# An antibody Fv against a bacterial Fido domain-containing protein

The binder covers a helical face of a bacterial Fido domain-containing protein, along with an adjoining loop and both ends of the chain. This surface mixes hydrophobic side chains with acidic ones and a few basic ones.

Target: MSPRFLSLAEVLEFHEDLLRSFGGKPGIRDLALLESAVVMPQSGSGQEYFHEFPFGMAAAYAYHIAQNHAFVDGNKRTALATALVFLEINGHPVLGGEAELEAATRRVASGKLDKDGFASILEKTYKLCKGGT

Starting Fv: VH: DVQLQESGPSLVKPSQTLSLTCSVTGDSITSQSASWIRKFPGNRLEYMGYVHIFGITLYNPSLKSRISITRDTSKNQYYLDLNSVTTEDTATYYCANTLRDYWGQGTLVTVSA VL: DIVLTQSPATLSVTPGNSVSLSCRASQSIQQYLHWYQQKSHESPRLLIKFVSELASGIPSRFSGSGSGTDFTLSINSVETEDFGMYFCQQVYRLHPTFGGGTKLEIK

The two are predicted to dock like this:
Amino acid sequence: MSPRFLSLAEVLEFHEDLLRSFGGKPGIRDLALLESAVVMPQSGSGQEYFHEFPFGMAAAYAYHIAQNHAFVDGNKRTALATALVFLEINGHPVLGGEAELEAATRRVASGKLDKDGFASILEKTYKLCKGGT
Amino acid sequence: DVQLQESGPSLVKPSQTLSLTCSVTGDSITSQSASWIRKFPGNRLEYMGYVHIFGITLYNPSLKSRISITRDTSKNQYYLDLNSVTTEDTATYYCANTLRDYWGQGTLVTVSA
Amino acid sequence: DIVLTQSPATLSVTPGNSVSLSCRASQSIQQYLHWYQQKSHESPRLLIKFVSELASGIPSRFSGSGSGTDFTLSINSVETEDFGMYFCQQVYRLHPTFGGGTKLEIK
């Protein structure tokens, strides 16, 4: 099954909805960095992706969005939301572990957790909370 | 077992706001997601919107200007508000967790003067 | 928007016979297609995820195939409990859409 990737337009929609729900100033500080973060999960050579489906790709969304600080506000929430929606639309919904995932996202943003570490946390949380149908 | 049940008015006048409640039992909605889906006369289904366990909402673009989906985790309920309704909004409304295939029984809402 | 066209609109079958229901997408949706059943006075029920993965508790007489734009739901040896509406759903885009449905009825 080919991965279903999220577009820039879709990530911008998540960000807008998160600001509506949780507050913060709208705006993009650096559109080029945001575009780079959004396409990174599908980066590859030939017929192979650089990031493993699905948790490596999800972690790439979260890592690059959180690290790039491309939005004025809401970078960490958008990073986590994007990773979780990616997993969900690809048949791997994460149905719990909010506190652990928020803490892991803060560690990514502060440079204390890398992509592989975040991917492992996503996969562990998915398995512990049992995915959807 | 998780159960969902829709409640609200069965009749709404044009230009008013349709407001529905989805009550969830058997688990906390902090560990659930929910969608609102409606079935029109003639059996056409429309996906209206979605709320994720972390409160992230995604709306059908055709409804985005007049739809709101919210939740209250202390009451274990989801809410649908649809503003400025017309007779074309007459439908059976479902709340569902489509990831786990849990559906409410549906509630028919008629929009009529 | 991605339009899903289901055919036929109505399919009459004698129990014990096999049937195939068609769903065609206006553009490629790869394998991001689900099938739902809805019987009279019931809520929809997930039958198949991602073209061919049977949902929990669904009998093996149901199967799905296809990719891209052309998809088929097959029911081998239809039983009386199978009559009702069948809907395909694309989940390729964040805004899912449903097909118009096929009514499976007793011949």

Binder residues carry HC or LC for the heavy or light chain, and unprefixed residues belong to the target. Numbering runs sequentially along each chain and follows no antibody scheme. All structures and binding changes here are computational predictions, not experimental observations.

At the start, CDR-H2 lies across the helices, with HC Y50 and HC H52 hydrogen bonded to E88. The light chain covers the target's N-terminus and reaches F14.

## The N-terminus and the helical face

Trial 1 makes LC Y32F, and the binder is now predicted to bind more readily. The tyrosine hydrogen bonds to N90 and the backbone of S2 and R4. Phenylalanine gives up those bonds but still rests against M1 and R4. The ring seems to be the useful part, and the hydroxyl may not repay the cost of leaving water. The change is kept.

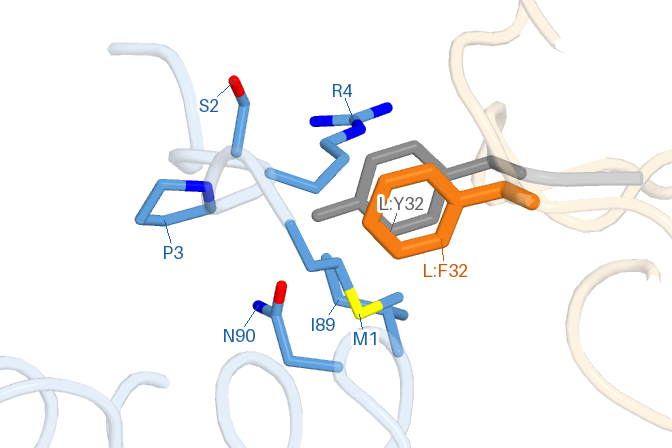
LC Y32F near M1, S2, R4 and N90, with the old side chain gray, the new one orange and target residues blue. Dashes in these pictures mark polar contacts in a single prediction; the text counts only contacts that most of the models share.

Trial 2, HC I53K, is predicted to be far weaker than the running best. Isoleucine sits against G96, whereas lysine hydrogen bonds to the backbone of V94. That bond probably cannot make up for placing a charge beside a largely nonpolar loop. Isoleucine stays.

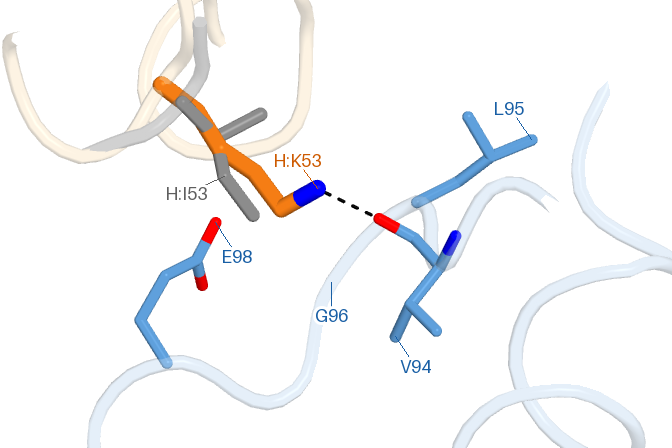
HC I53K beside target V94, L95, G96 and E98.

Trial 3, HC F54L, registers a predicted affinity gain. Phenylalanine contacts L80, L84, E98 and E102, and leucine keeps most of these while exchanging E102 for A81. A smaller hydrophobic side chain may settle more easily against this helix. The change is carried forward.

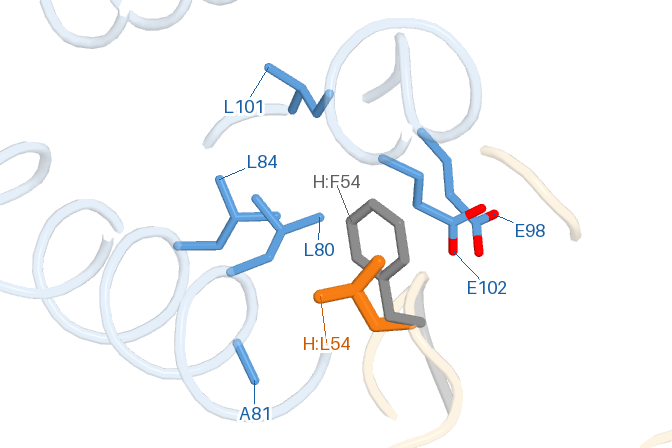
HC F54L among target L80, A81, L84, E98 and E102.

In trial 4, modeling suggests that LC L94F costs a great deal of affinity. Leucine lies against E10 and F14, but phenylalanine meets V85 and I89 instead, and HC H52 loses its bond to E88. The ring may be too bulky for the spot beside F14, and it is not adopted.

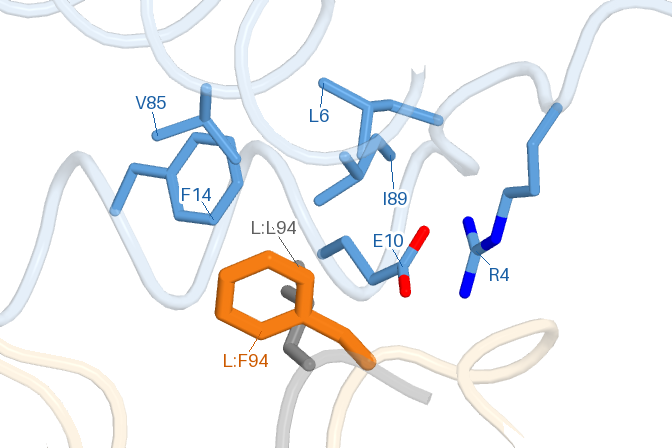
LC L94F with target E10, F14, V85 and I89.

Trial 5 makes HC Y50H + HC L99A + LC L94I, and the binder is now expected to bind more readily. HC H50 preserves the hydrogen bond to E88. HC A99 still touches P93 and L95 but no longer E88, while LC I94 holds on to E10 and F14. Elsewhere, HC T30 meets E98, HC H52 meets V85, and HC Q32 pairs backbone to backbone with L95.

Less bulk around E88 may let the heavy chain seat better, though no single change can take the credit. All three join the running best.

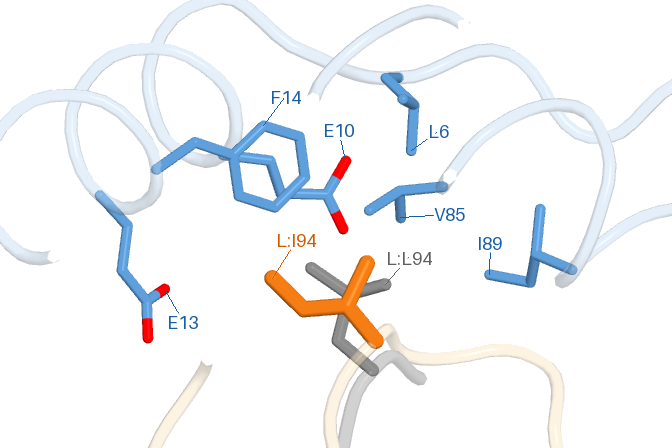
LC L94I with target L6, E10, F14 and I89.

## The patch around E98

Trial 6, HC L54N, is computed to be weaker than the running best. Leucine contacts E98 and E102, and its backbone hydrogen bonds to E98. Asparagine still touches E98 but loses the rest. A short polar side chain probably suits this partly hydrophobic site less well, and leucine remains.

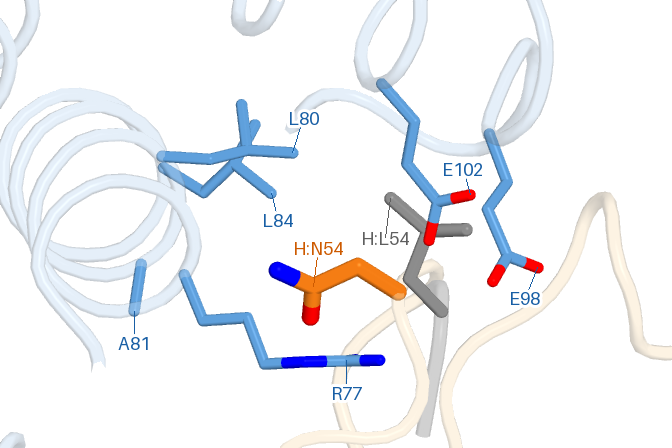
HC L54N near target L80, L84, E98 and E102.

Trial 7, HC T30K, registers a predicted affinity loss. Threonine fits against E98, while lysine only grazes it and forms no salt bridge despite its opposite charge. The bonds from HC Q32 to L95 and HC H50 to E88 also go. The change is dropped.

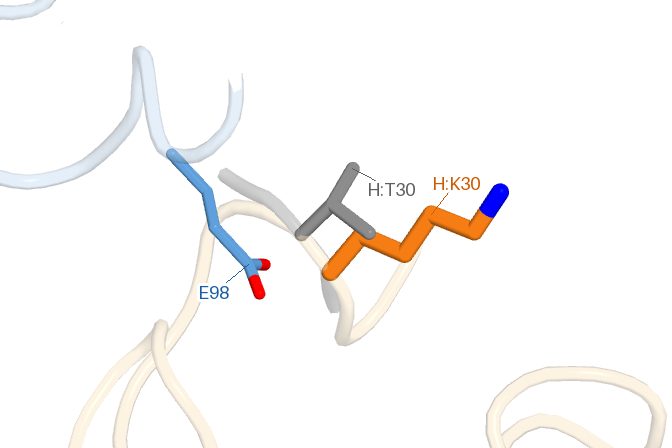
HC T30K beside target E98.

In trial 8, modeling suggests that HC T30V sharply lowers affinity. Valine is about the size of threonine, yet it too scarcely reaches E98, and the same bonds to L95 and E88 disappear. Threonine's hydroxyl may help shape the loop, although it shows no hydrogen bond to the target. Threonine stays.

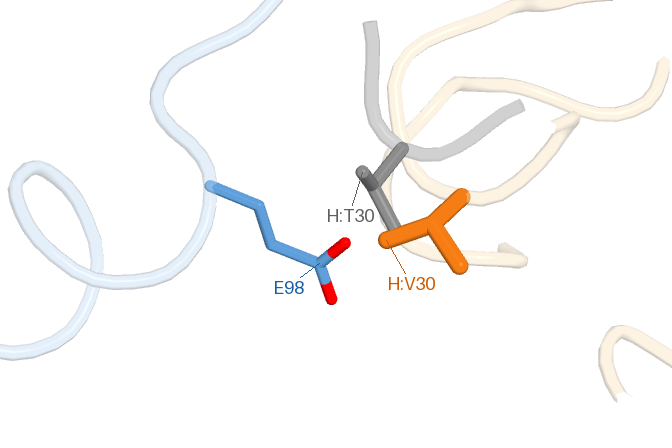
HC T30V beside target E98.

## CDR-H3 and the surrounding loops

Trial 9 makes HC I29Y + HC R100F + LC R93S, and the binder is now predicted to bind less readily. HC Y29 gains a backbone bond to G96 and contact with L128 and C129, where isoleucine only brushes E98. LC S93 removes a positive charge near R4. However, HC F100 gives up arginine's contact with L95 and its hydrogen bond to the C129 backbone. That loss may outweigh the rest, but this trial cannot separate the effects. None is kept.

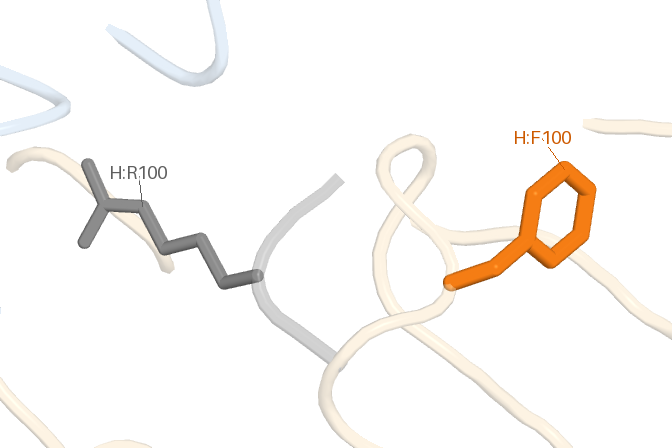
HC R100F, with the old binder laid onto the new pose and no target residue near enough to draw.

Trial 10, HC S33A + HC Y102D + LC F50L, is predicted to be far weaker than the running best. Both before and after, HC position 33 only skims L95 and HC position 102 has no lasting target contact. LC F50 lies against M1 and G91, whereas leucine hardly reaches M1. This is the clearest local loss, but the heavy-chain changes could act indirectly. The set is discarded.

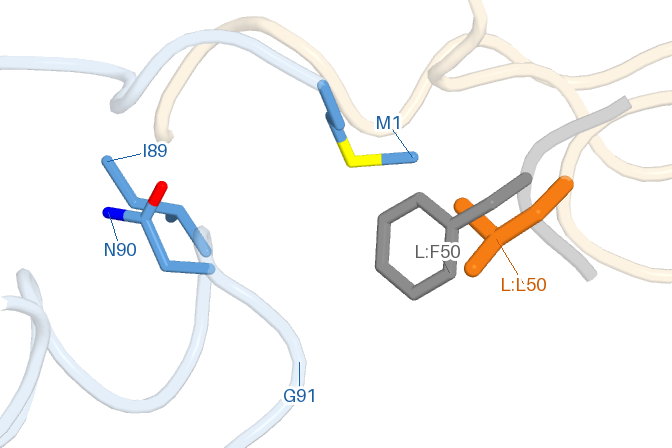
LC F50L near target M1, I89, N90 and G91.

Trial 11, HC T30S + HC L54Y + HC R100T, registers a large predicted affinity loss. HC S30 loosens the contact with E98. HC Y54 touches L80 and E102 but leaves E98, backbone bond included. HC T100 keeps L95 without bonding to C129. The cost may be shared among these sites, and the running best stands.

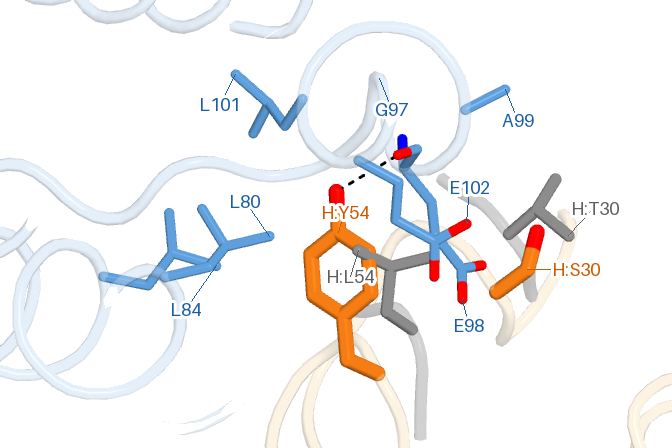
HC L54Y + HC T30S with target L80, L84, E98 and E102.

## The helix carrying F14 and D17

In trial 12, modeling suggests that HC L58W leaves affinity about the same. Tryptophan retains leucine's contact with F14 and adds V85, while HC H52 shifts from V85 to L84. The bonds from HC Q32 to L95 and HC H50 to E88 are lost. The ring appears to fit without net benefit, so leucine stays.

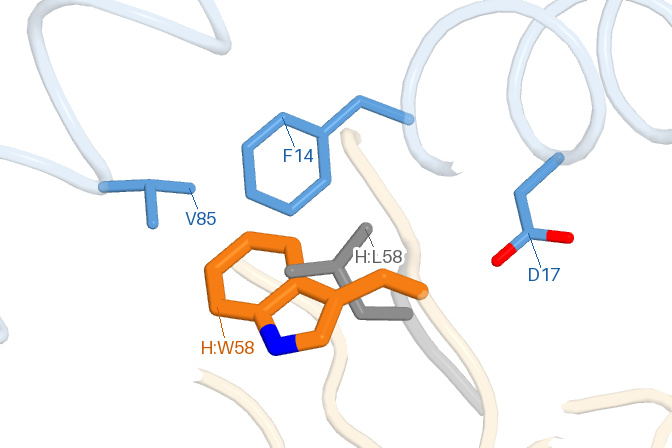
HC L58W with target F14, D17 and V85.

Trial 13 makes HC Y59R, and the binder is expected to bind much as before. The backbone bond to D17 persists, and arginine adds a salt bridge to that residue. It also lies against the positively charged R20, so attraction and repulsion may cancel. Tyrosine is retained.

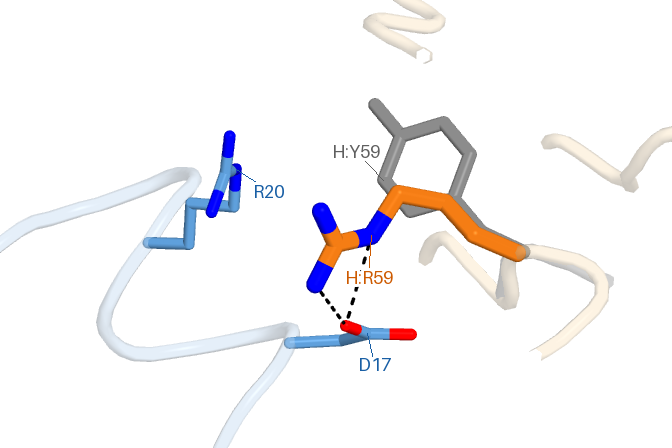
HC Y59R with target D17 and R20.

## The loops around M1 and L95

Trial 14, HC S31F + LC F32Y + LC F50I, is computed to be far weaker than the running best. HC F31 spreads along L95 to E98, where serine makes only glancing contact, but HC T30, HC Q32 and HC I53 lose contacts with that stretch. LC Y32 restores a bond to the S2 backbone, and LC I50 keeps M1 but loses G91. The new HC ring may displace its neighbors, though its effect is not isolated. Nothing carries forward.

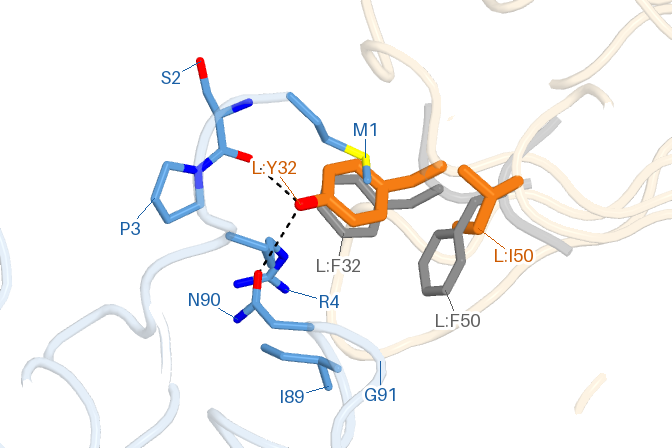
LC F32Y + LC F50I near target M1, S2, R4 and G91.

Trial 15, HC R100F alone, registers a large predicted affinity loss. Arginine touches L95 and bonds to the C129 backbone, while phenylalanine finds no stable partner. The site seems to need both reach and a hydrogen bond donor. The milder loss in trial 9 suggests that the accompanying changes partly compensate there. Arginine stays.

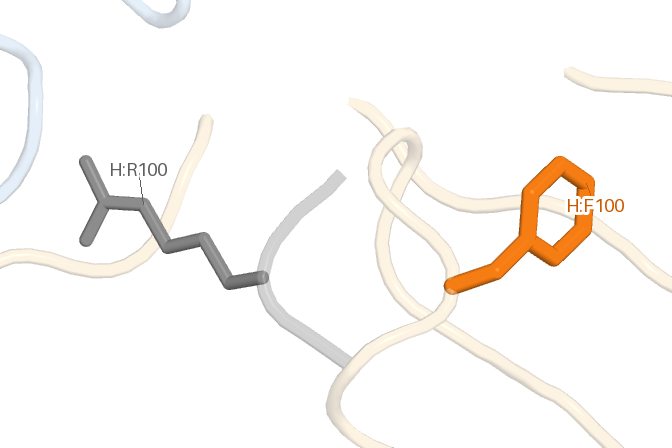
HC R100F, with the old binder overlaid on the new pose and no target residue within drawing range.

In trial 16, modeling suggests that HC T30W lowers affinity. Tryptophan abandons threonine's contact with E98 and only brushes L95, and HC I53 loses E98 too. Bulk alone cannot explain this position, since the smaller valine fares worse. The change is dropped.

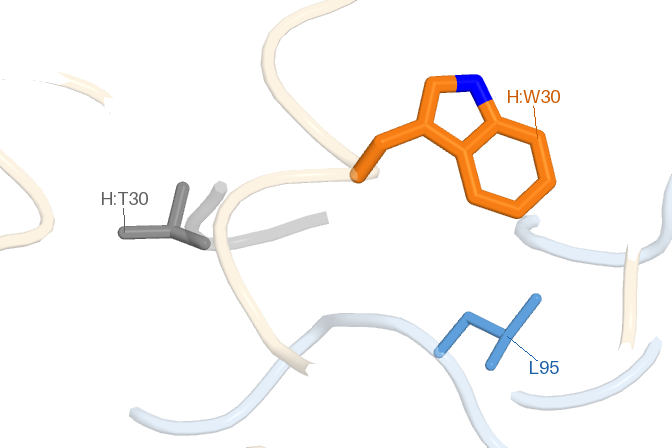
HC T30W near target L95, with the old binder laid onto the new pose.

Trial 17 makes HC H52N + HC R100V + LC F50R, and the binder is now predicted to bind far less readily. HC N52 loses histidine's contact with V85 and its bond to E88. HC V100 has no bond to C129 and little contact with L95, while LC R50 only grazes M1 and G91. Every changed site loosens, so the loss cannot be assigned to one. None is kept.

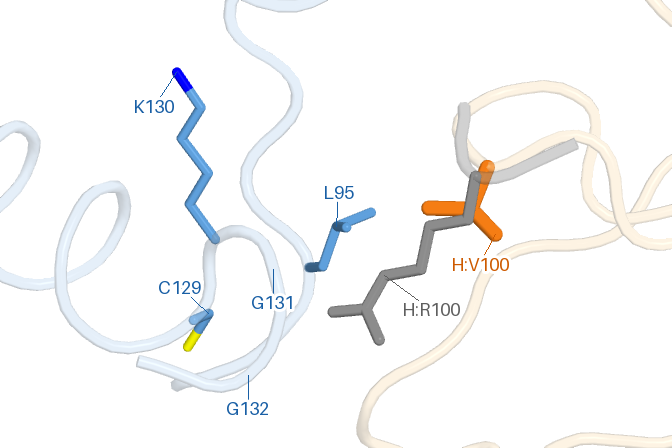
HC R100V with target L95 and C129 through G132.

## The whole interface

The best design comes from trial 5 and carries HC Y50H + HC F54L + HC L99A + LC Y32F + LC L94I. It is predicted to bind far better than the start, and its interface is modeled with confidence.

Final Fv: VH: DVQLQESGPSLVKPSQTLSLTCSVTGDSITSQSASWIRKFPGNRLEYMGHVHILGITLYNPSLKSRISITRDTSKNQYYLDLNSVTTEDTATYYCANTARDYWGQGTLVTVSA VL: DIVLTQSPATLSVTPGNSVSLSCRASQSIQQFLHWYQQKSHESPRLLIKFVSELASGIPSRFSGSGSGTDFTLSINSVETEDFGMYFCQQVYRIHPTFGGGTKLEIK

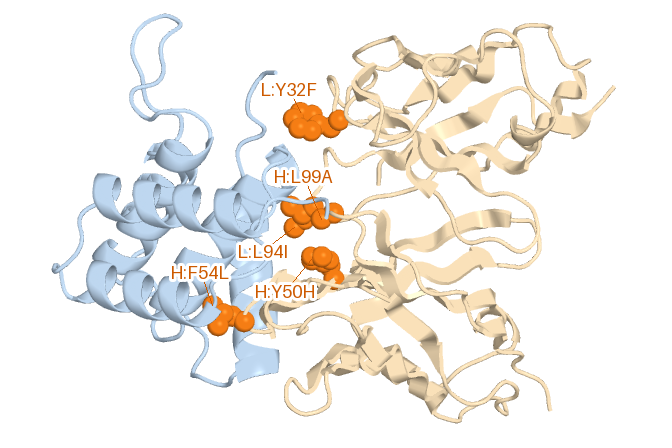
The final complex, with the target pale blue, the binder pale orange and side chains that differ from the start as orange spheres.

Along the helices and adjoining loop, the predictions favor medium-sized aliphatic side chains: HC I53 by L84 and L95, HC L54 by E98 and E102, and LC I94 by E10 and F14. At the N-terminus they favor phenylalanine at LC position 32 and, on evidence from combined changes only, at LC position 50.

The favored polar contacts are specific. HC T30 fits against E98, and HC R100 reaches the C129 backbone. HC H50 and HC H52 bond to E88, with a small HC A99 nearby, although none of these three is tested alone. Framework residues HC K64 and HC R71 add salt bridges whose value is untested.

The predictions argue against lysine at HC position 53, asparagine at HC position 54, phenylalanine at HC position 100 or LC position 94, and replacing HC T30. Extra bulk at HC position 58 or positive charge at HC position 59 brings no clear gain. A new contact appears worthwhile only when the neighboring residues keep their fit.